Researcher: The target is a helix-turn-helix transcriptional regulator from Morganella morganii.

Target sequence: MSLNQSDRMSLNKSAGALIRDLRKKKKISGEVLAGFVGVTQQQISRYERGETELTLGKLQEIAGFLGLSFWQFTDLLYSYHIKYINKK

Starting nanobody, numbered sequentially along its chain: QVQLVESGGGSVQAGGSLRLSCAASGSTSSIKWRGWFRQAPGKEREGVAALYIPRGRAYYADSVKGRFTVSLDNAKNTVYLQMNSLKPEDTALYYCAALNKNNLVKVLKGEYDYWGQGTQVTVSA

Predicted structure:
Amino acid sequence: MSLNQSDRMSLNKSAGALIRDLRKKKKISGEVLAGFVGVTQQQISRYERGETELTLGKLQEIAGFLGLSFWQFTDLLYSYHIKYINKK
Amino acid sequence: QVQLVESGGGSVQAGGSLRLSCAASGSTSSIKWRGWFRQAPGKEREGVAALYIPRGRAYYADSVKGRFTVSLDNAKNTVYLQMNSLKPEDTALYYCAALNKNNLVKVLKGEYDYWGQGTQVTVSA
Repeated sequence: MSLNQSDRMSLNKSAGALIRDLRKKKKISGEVLAGFVGVTQQQISRYERGETELTLGKLQEIAGFLGLSFWQFTDLLYSYHIKYINKK
Repeated sequence: QVQLVESGGGSVQAGGSLRLSCAASGSTSSIKWRGWFRQAPGKEREGVAALYIPRGRAYYADSVKGRFTVSLDNAKNTVYLQMNSLKPEDTALYYCAALNKNNLVKVLKGEYDYWGQGTQVTVSA
């Protein structure tokens, strides 16, 4: 794990977890999502585990595939991330 | 305002091939997805193939994977469905469809905005 404790709740990790939760809820396999995003299945997994950074453009593209506007995604992300931070 | 017109349907013996065409006209620059569906009598309409236009990536139903290929001719604004090794169970009314949003969930549910009238494919044993 490249993230230290101060970075564990980085926005990147929260975004990855949200992507995975939405993808699973909508019953989209990682392989299918990877194919349409234009990356490997392993790269999708790395995004979902917060092991690599997502650009804003890539995040918008993935959110769109999952049926959300960029701003809808960021609303959910904000709530998710704030809830976690407040527990610390 | 997108209009879709299918052509290329017909009758063929099992093991044969057909190529379906779907010409798009109107406000086509915003189209993100082109899809193919089919409906056999007494059955629900099912997805056959989906093409994500910006990346040229295609998705196929398991029942047709390896036998059908989707392609796009940008100059003619036409999507093709090449159907090889046809089987009697491929007999159906085939529709093309288009979606102008980047929304894979709608694509997988078959919730496209525009639809053609359909073209009949009949495969004899």

Modeller: Every structure here, and every gain, loss or neutral effect, is a computational estimate rather than a measurement.

Researcher: Is this binder improved by Y59F, N103Y and L108V together?

Modeller: It appears not; predicted binding worsens. In the starting design, our baseline, CDR2's Tyr59 rests against target Val32 and Phe36. In CDR3, Asn103 grazes target Gly64, Phe65 and Gly67, and Leu108 meets target Ile28. The mutant has no reliable pose, and no single replacement can be blamed.

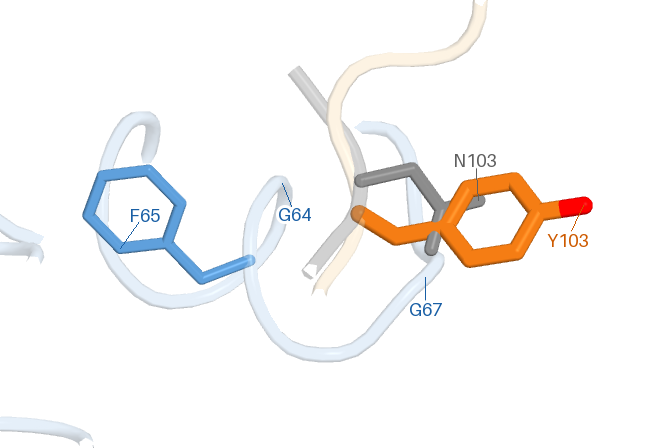
N103Y beside target Gly64, Phe65 and Gly67, with the old side chain gray, the new one orange and target residues blue. Throughout, dashed lines are the polar contacts of just the one model drawn; the text follows the consensus of the predictions, so the two can differ.

Researcher: Would you expect N103K alone to help this binder engage the target?

Modeller: No, it is predicted to hinder engagement. With a long, charged lysine there, the complex cannot be modelled with confidence. Asn103's faint contacts don't explain why.

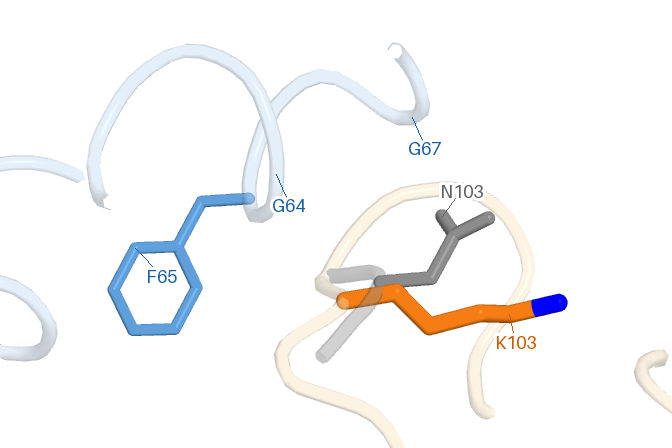
N103K with target Gly64, Phe65 and Gly67.

Researcher: Would N102L be a gain or a loss for binding?

Modeller: Neither one, by prediction. CDR3's Asn102 touches target Phe65, and leucine extends that to Glu61 and Gly64, while binder Asn103 settles against target Gly67. However, binder Trp33 loses target Phe65, and Leu108 loses target Ile28. These shifts may cancel, and the baseline stays.

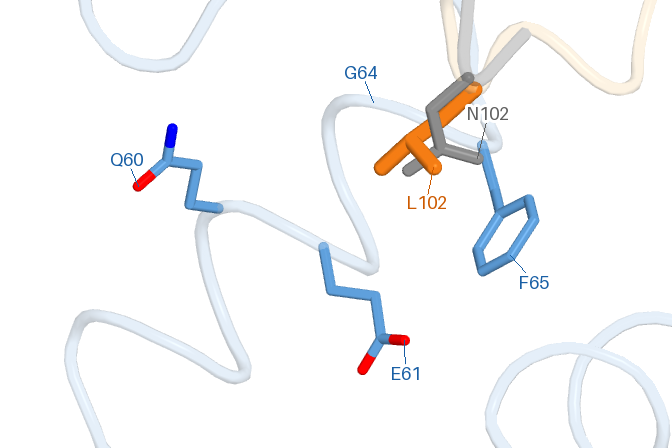
N102L with target Gln60, Glu61, Gly64 and Phe65.

Researcher: How would you describe the impact of Y52F, R57F and L104P on binding?

Modeller: Negative, most likely, with no dependable pose predicted. In CDR2, Tyr52 lies against target Phe36 and Phe65, and Arg57 against Phe36. CDR3's Leu104 contacts both rings and Ile28, and forms a backbone hydrogen bond with Phe65. Proline lacks a backbone NH and could disturb that pairing, though the other replacements may contribute.

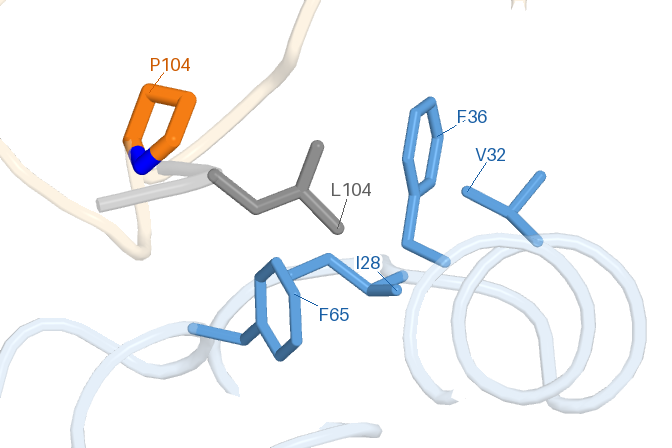
L104P, overlaid on the baseline pose, with target Ile28, Val32, Phe36 and Phe65.

Researcher: Is the binder improved by Y59K, N102Y and L104H?

Modeller: It appears not; predicted binding weakens and the binder's placement becomes uncertain. Lysine and histidine bring polar groups to the greasy surfaces that Tyr59 and Leu104 cover, while tyrosine adds bulk beside target Phe65. Any of these could be responsible.

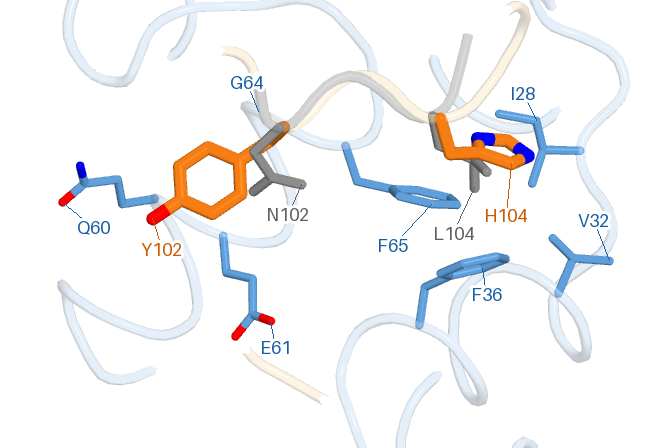
L104H and N102Y with target Ile28, Phe36, Glu61 and Phe65 among the surrounding residues.

Researcher: Would you expect R55G, L104I and V105I to help engagement?

Modeller: No, they should hinder it, and no convincing pose emerges. CDR2's Arg55 hydrogen bonds to the target backbone at Phe36 and Val37 and forms a salt bridge with Glu61, side-chain interactions that glycine cannot supply. The isoleucines reshape Leu104 and its neighbour Val105, which touches target Lys26 and Leu66 and pairs with the Phe65 backbone. These effects can't be separated.

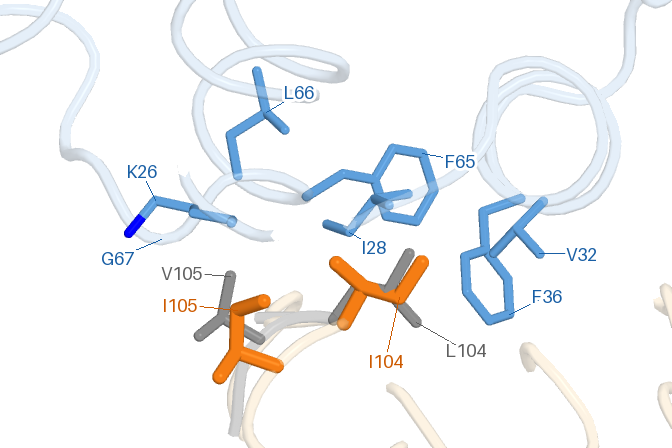
L104I and V105I amid target residues including Lys26, Ile28, Phe36 and Phe65.

Researcher: Would R55E be a gain or a loss?

Modeller: A predicted loss, leaving no trustworthy pose. Arg55 sits near the target's like-charged Lys58, which glutamate might suit. But glutamate would also repel target Glu61 and cannot donate arginine's hydrogen bonds, which probably matters more.

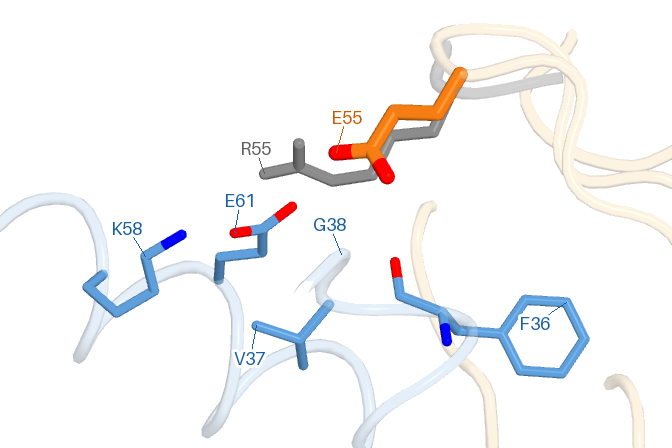
R55E, overlaid on the baseline pose, with target Phe36, Val37, Gly38, Lys58 and Glu61.

Researcher: How would you describe the impact of Y52V, N102Q and L104R?

Modeller: Negative, most likely; the modelled binder finds no settled position. Valine removes the ring that meets target Phe36 and Phe65, glutamine lengthens residue 102, and arginine puts a charge into Leu104's hydrophobic site. The lost ring and the added charge are plausible causes, but neither is isolated.

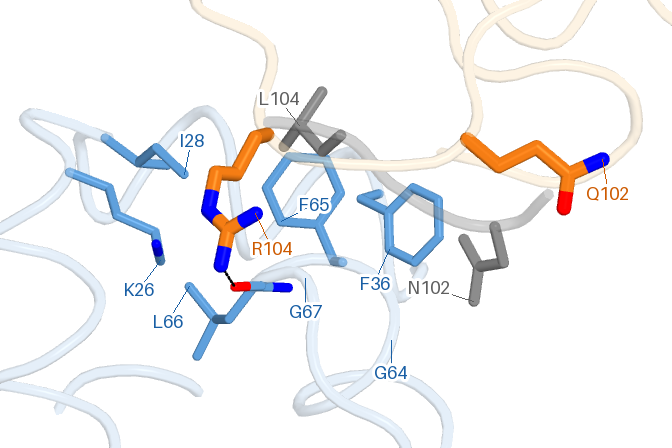
L104R and N102Q amid target residues including Ile28, Phe36, Gly64 and Phe65.

Researcher: Is the binder improved by L104V alone?

Modeller: It appears not; predicted binding worsens, with no credible pose. Valine is still hydrophobic, but it is shorter and branches next to the backbone. I infer that spanning target Ile28, Phe36 and Phe65 takes leucine's particular shape, which also fits the mutants carrying other residues here.

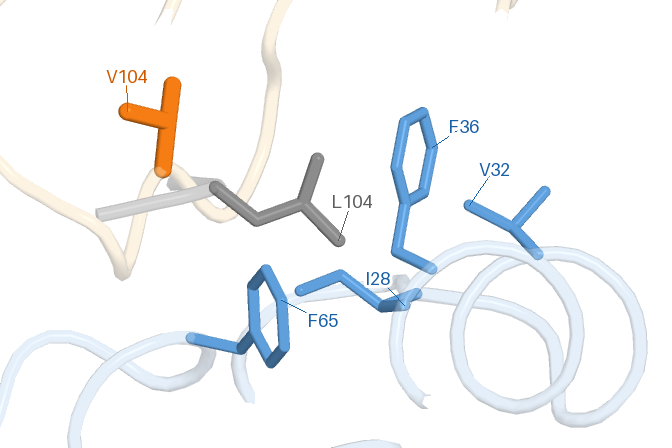
L104V, overlaid on the baseline pose, with target Ile28, Val32, Phe36 and Phe65.

Researcher: Would you expect W33I, R57D and L108Q to help engagement?

Modeller: No, they should hinder it; the predicted arrangement is unreliable. CDR1's Trp33 contacts target Phe36 and Phe65, and isoleucine is much smaller. Aspartate puts a short acid beside target Phe36, and glutamine a polar group beside Ile28. Their individual costs are unknown, and the starting design remains the baseline.

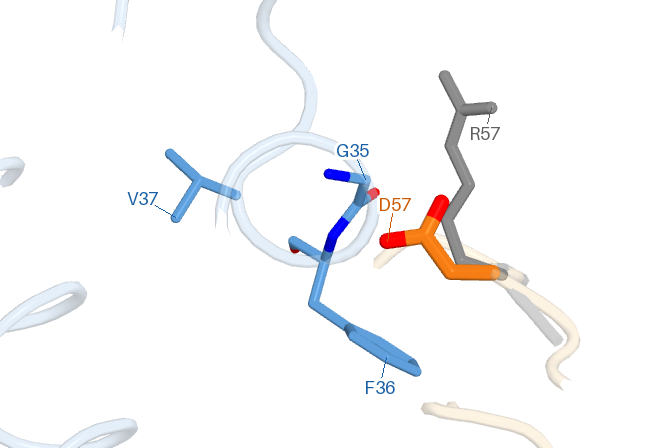
R57D, overlaid on the baseline pose, with target Gly35, Phe36 and Val37.

Researcher: Would W33I, R57Y and N100L be a gain or a loss?

Modeller: A large predicted gain, and this mutant becomes the baseline. Tyr57 covers target Gly35 as well as Phe36, plausibly because glycine leaves room for a flat ring on the helix. Ile33 only brushes Phe36, and CDR3's residue 100 has no lasting target contact before or after. Binder Leu104 adds target Leu33, while Val105 loses Leu66 and its backbone bond to Phe65. The credit belongs to the replacements as a group.

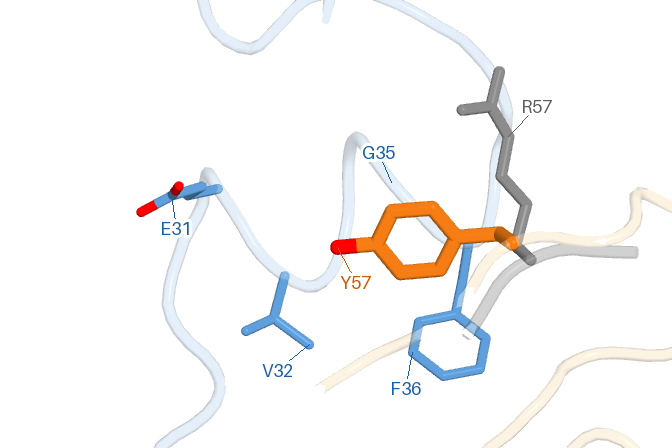
R57Y with target Glu31, Val32, Gly35 and Phe36.

Researcher: How would you describe the impact of Y52R?

Modeller: Strongly negative, most likely, and the modelled pose is no longer dependable. Tyr52 lies against target Phe36 and Phe65. A flexible, charged arginine probably fits that aromatic surface poorly, even with target Glu61 nearby.

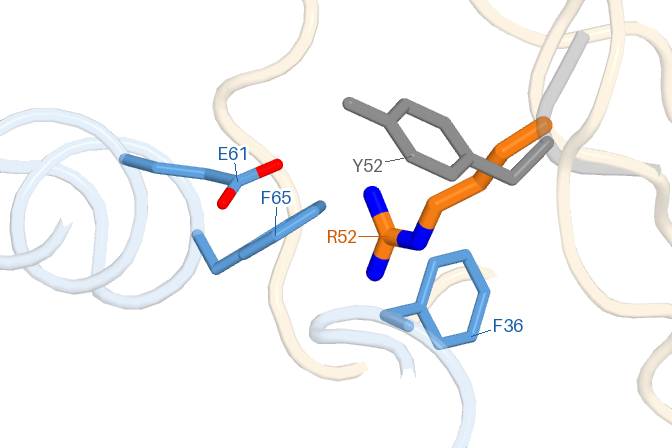
Y52R, overlaid on the baseline pose, with target Phe36, Glu61 and Phe65.

Researcher: Is the binder improved by Y57F?

Modeller: It appears not; predicted binding worsens. Phenylalanine keeps the contacts with target Gly35 and Phe36, so they don't explain the drop. The hydroxyl seems to matter, though no partner for it is evident.

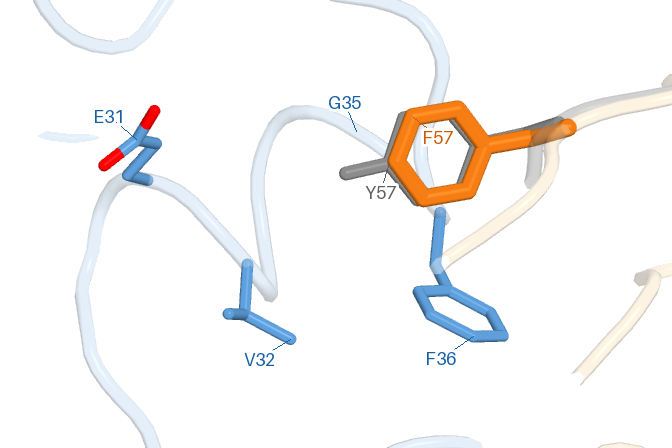
Y57F with target Glu31, Val32, Gly35 and Phe36.

Researcher: Would you expect Y57V to help engagement?

Modeller: No, it should hinder it. Valine still touches target Gly35 but loses Phe36, presumably because it is too short. Reach cannot be everything, given the phenylalanine result, and the baseline keeps Tyr57.

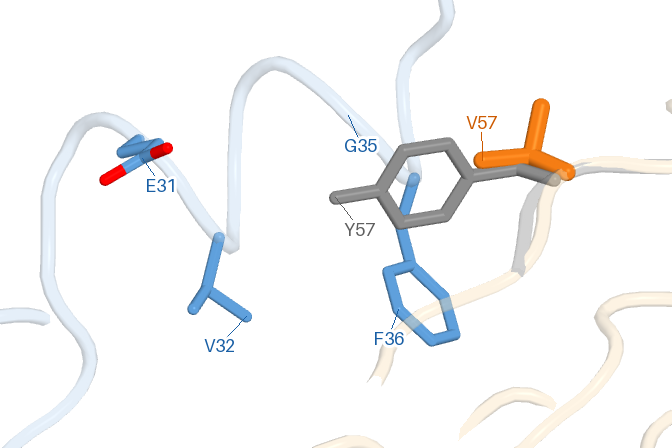
Y57V with target Glu31, Val32, Gly35 and Phe36.

Researcher: Would N102P be a gain or a loss?

Modeller: A predicted gain, and it joins the baseline. Proline stays against target Phe65 but gives up the backbone hydrogen bond that Asn102 makes with it at this stage. Binder Tyr52 gains a hydrogen bond to target Glu61, Asn103 meets target Gly67, and Leu108 leaves target Ile28. Proline may stiffen CDR3 in a useful shape, which could explain why leucine brings no such benefit on the earlier baseline.

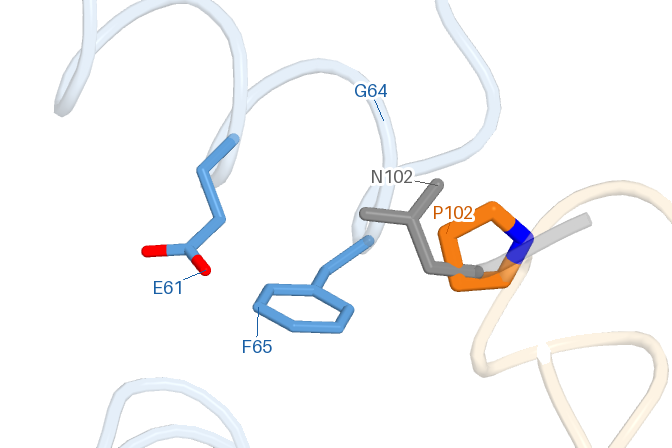
N102P with target Glu61, Gly64 and Phe65.

Researcher: How would you describe the impact of K101S?

Modeller: Negligible, most likely. Neither lysine nor serine at this CDR3 position holds a steady target contact. Binder Pro102 picks up target Gly64 without a clear predicted benefit, so Lys101 stays.

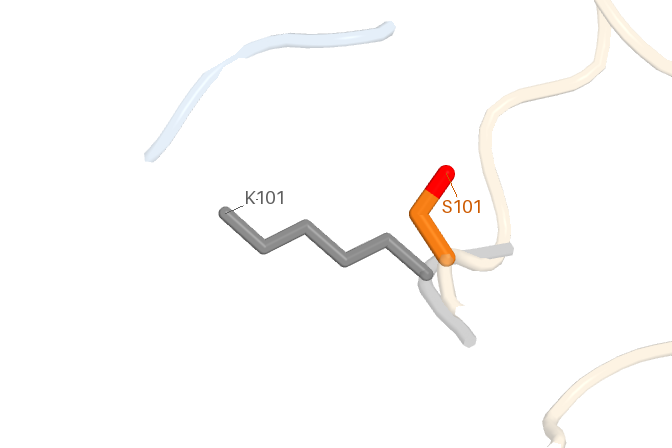
K101S, with no target residue near enough to be drawn.

Researcher: Is the binder improved by V105E?

Modeller: It appears so; predicted binding strengthens, and the replacement is kept. Valine merely rests against target Lys26, whereas glutamate keeps that contact and adds a salt bridge, the likely source of the gain. Binder Leu108 also regains target Ile28, while Arg55 loses a contact with target Gly38.

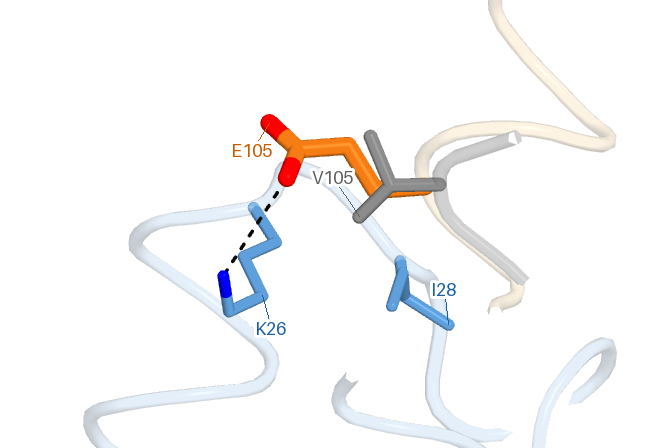
V105E with target Lys26 and Ile28.

Researcher: Which design is best overall?

Modeller: The one carrying W33I, R57Y, N100L, N102P and V105E. Its modelled interface is confident, and it is predicted to bind far better than the starting nanobody.

Final sequence: QVQLVESGGGSVQAGGSLRLSCAASGSTSSIKIRGWFRQAPGKEREGVAALYIPRGYAYYADSVKGRFTVSLDNAKNTVYLQMNSLKPEDTALYYCAALLKPNLEKVLKGEYDYWGQGTQVTVSA

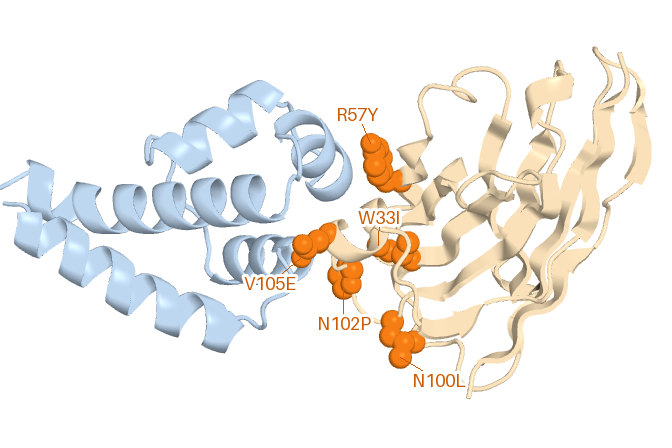
The whole final complex, with the target pale blue, the binder pale orange and side chains that differ from the start as orange spheres.

Researcher: What does this target want from a binder?

Modeller: The predictions favor close cover of the hydrophobic patch around target Phe36 and Phe65. Binder Tyr52 meets both rings, and Leu104 reaches them along with Ile28 and Leu33 while bonding to the Phe65 backbone. Binder Tyr57 covers target Gly35 and Phe36, Tyr59 covers Val32 and Phe36, and Leu108 meets Ile28, although positions 59 and 108 are never varied alone.

Around that patch, they favor proline at binder position 102, asparagine at 103, an acid at 105 facing target Lys26, and arginine at 55, which in the final design hydrogen bonds to the target backbone at Gly35 and Phe36.

They disfavor arginine at binder position 52, glutamate at 55, lysine at 103 and valine at 57. Even conservative replacements such as L104V and Y57F are predicted to cost binding, so a similar side chain is no safe substitute at these positions.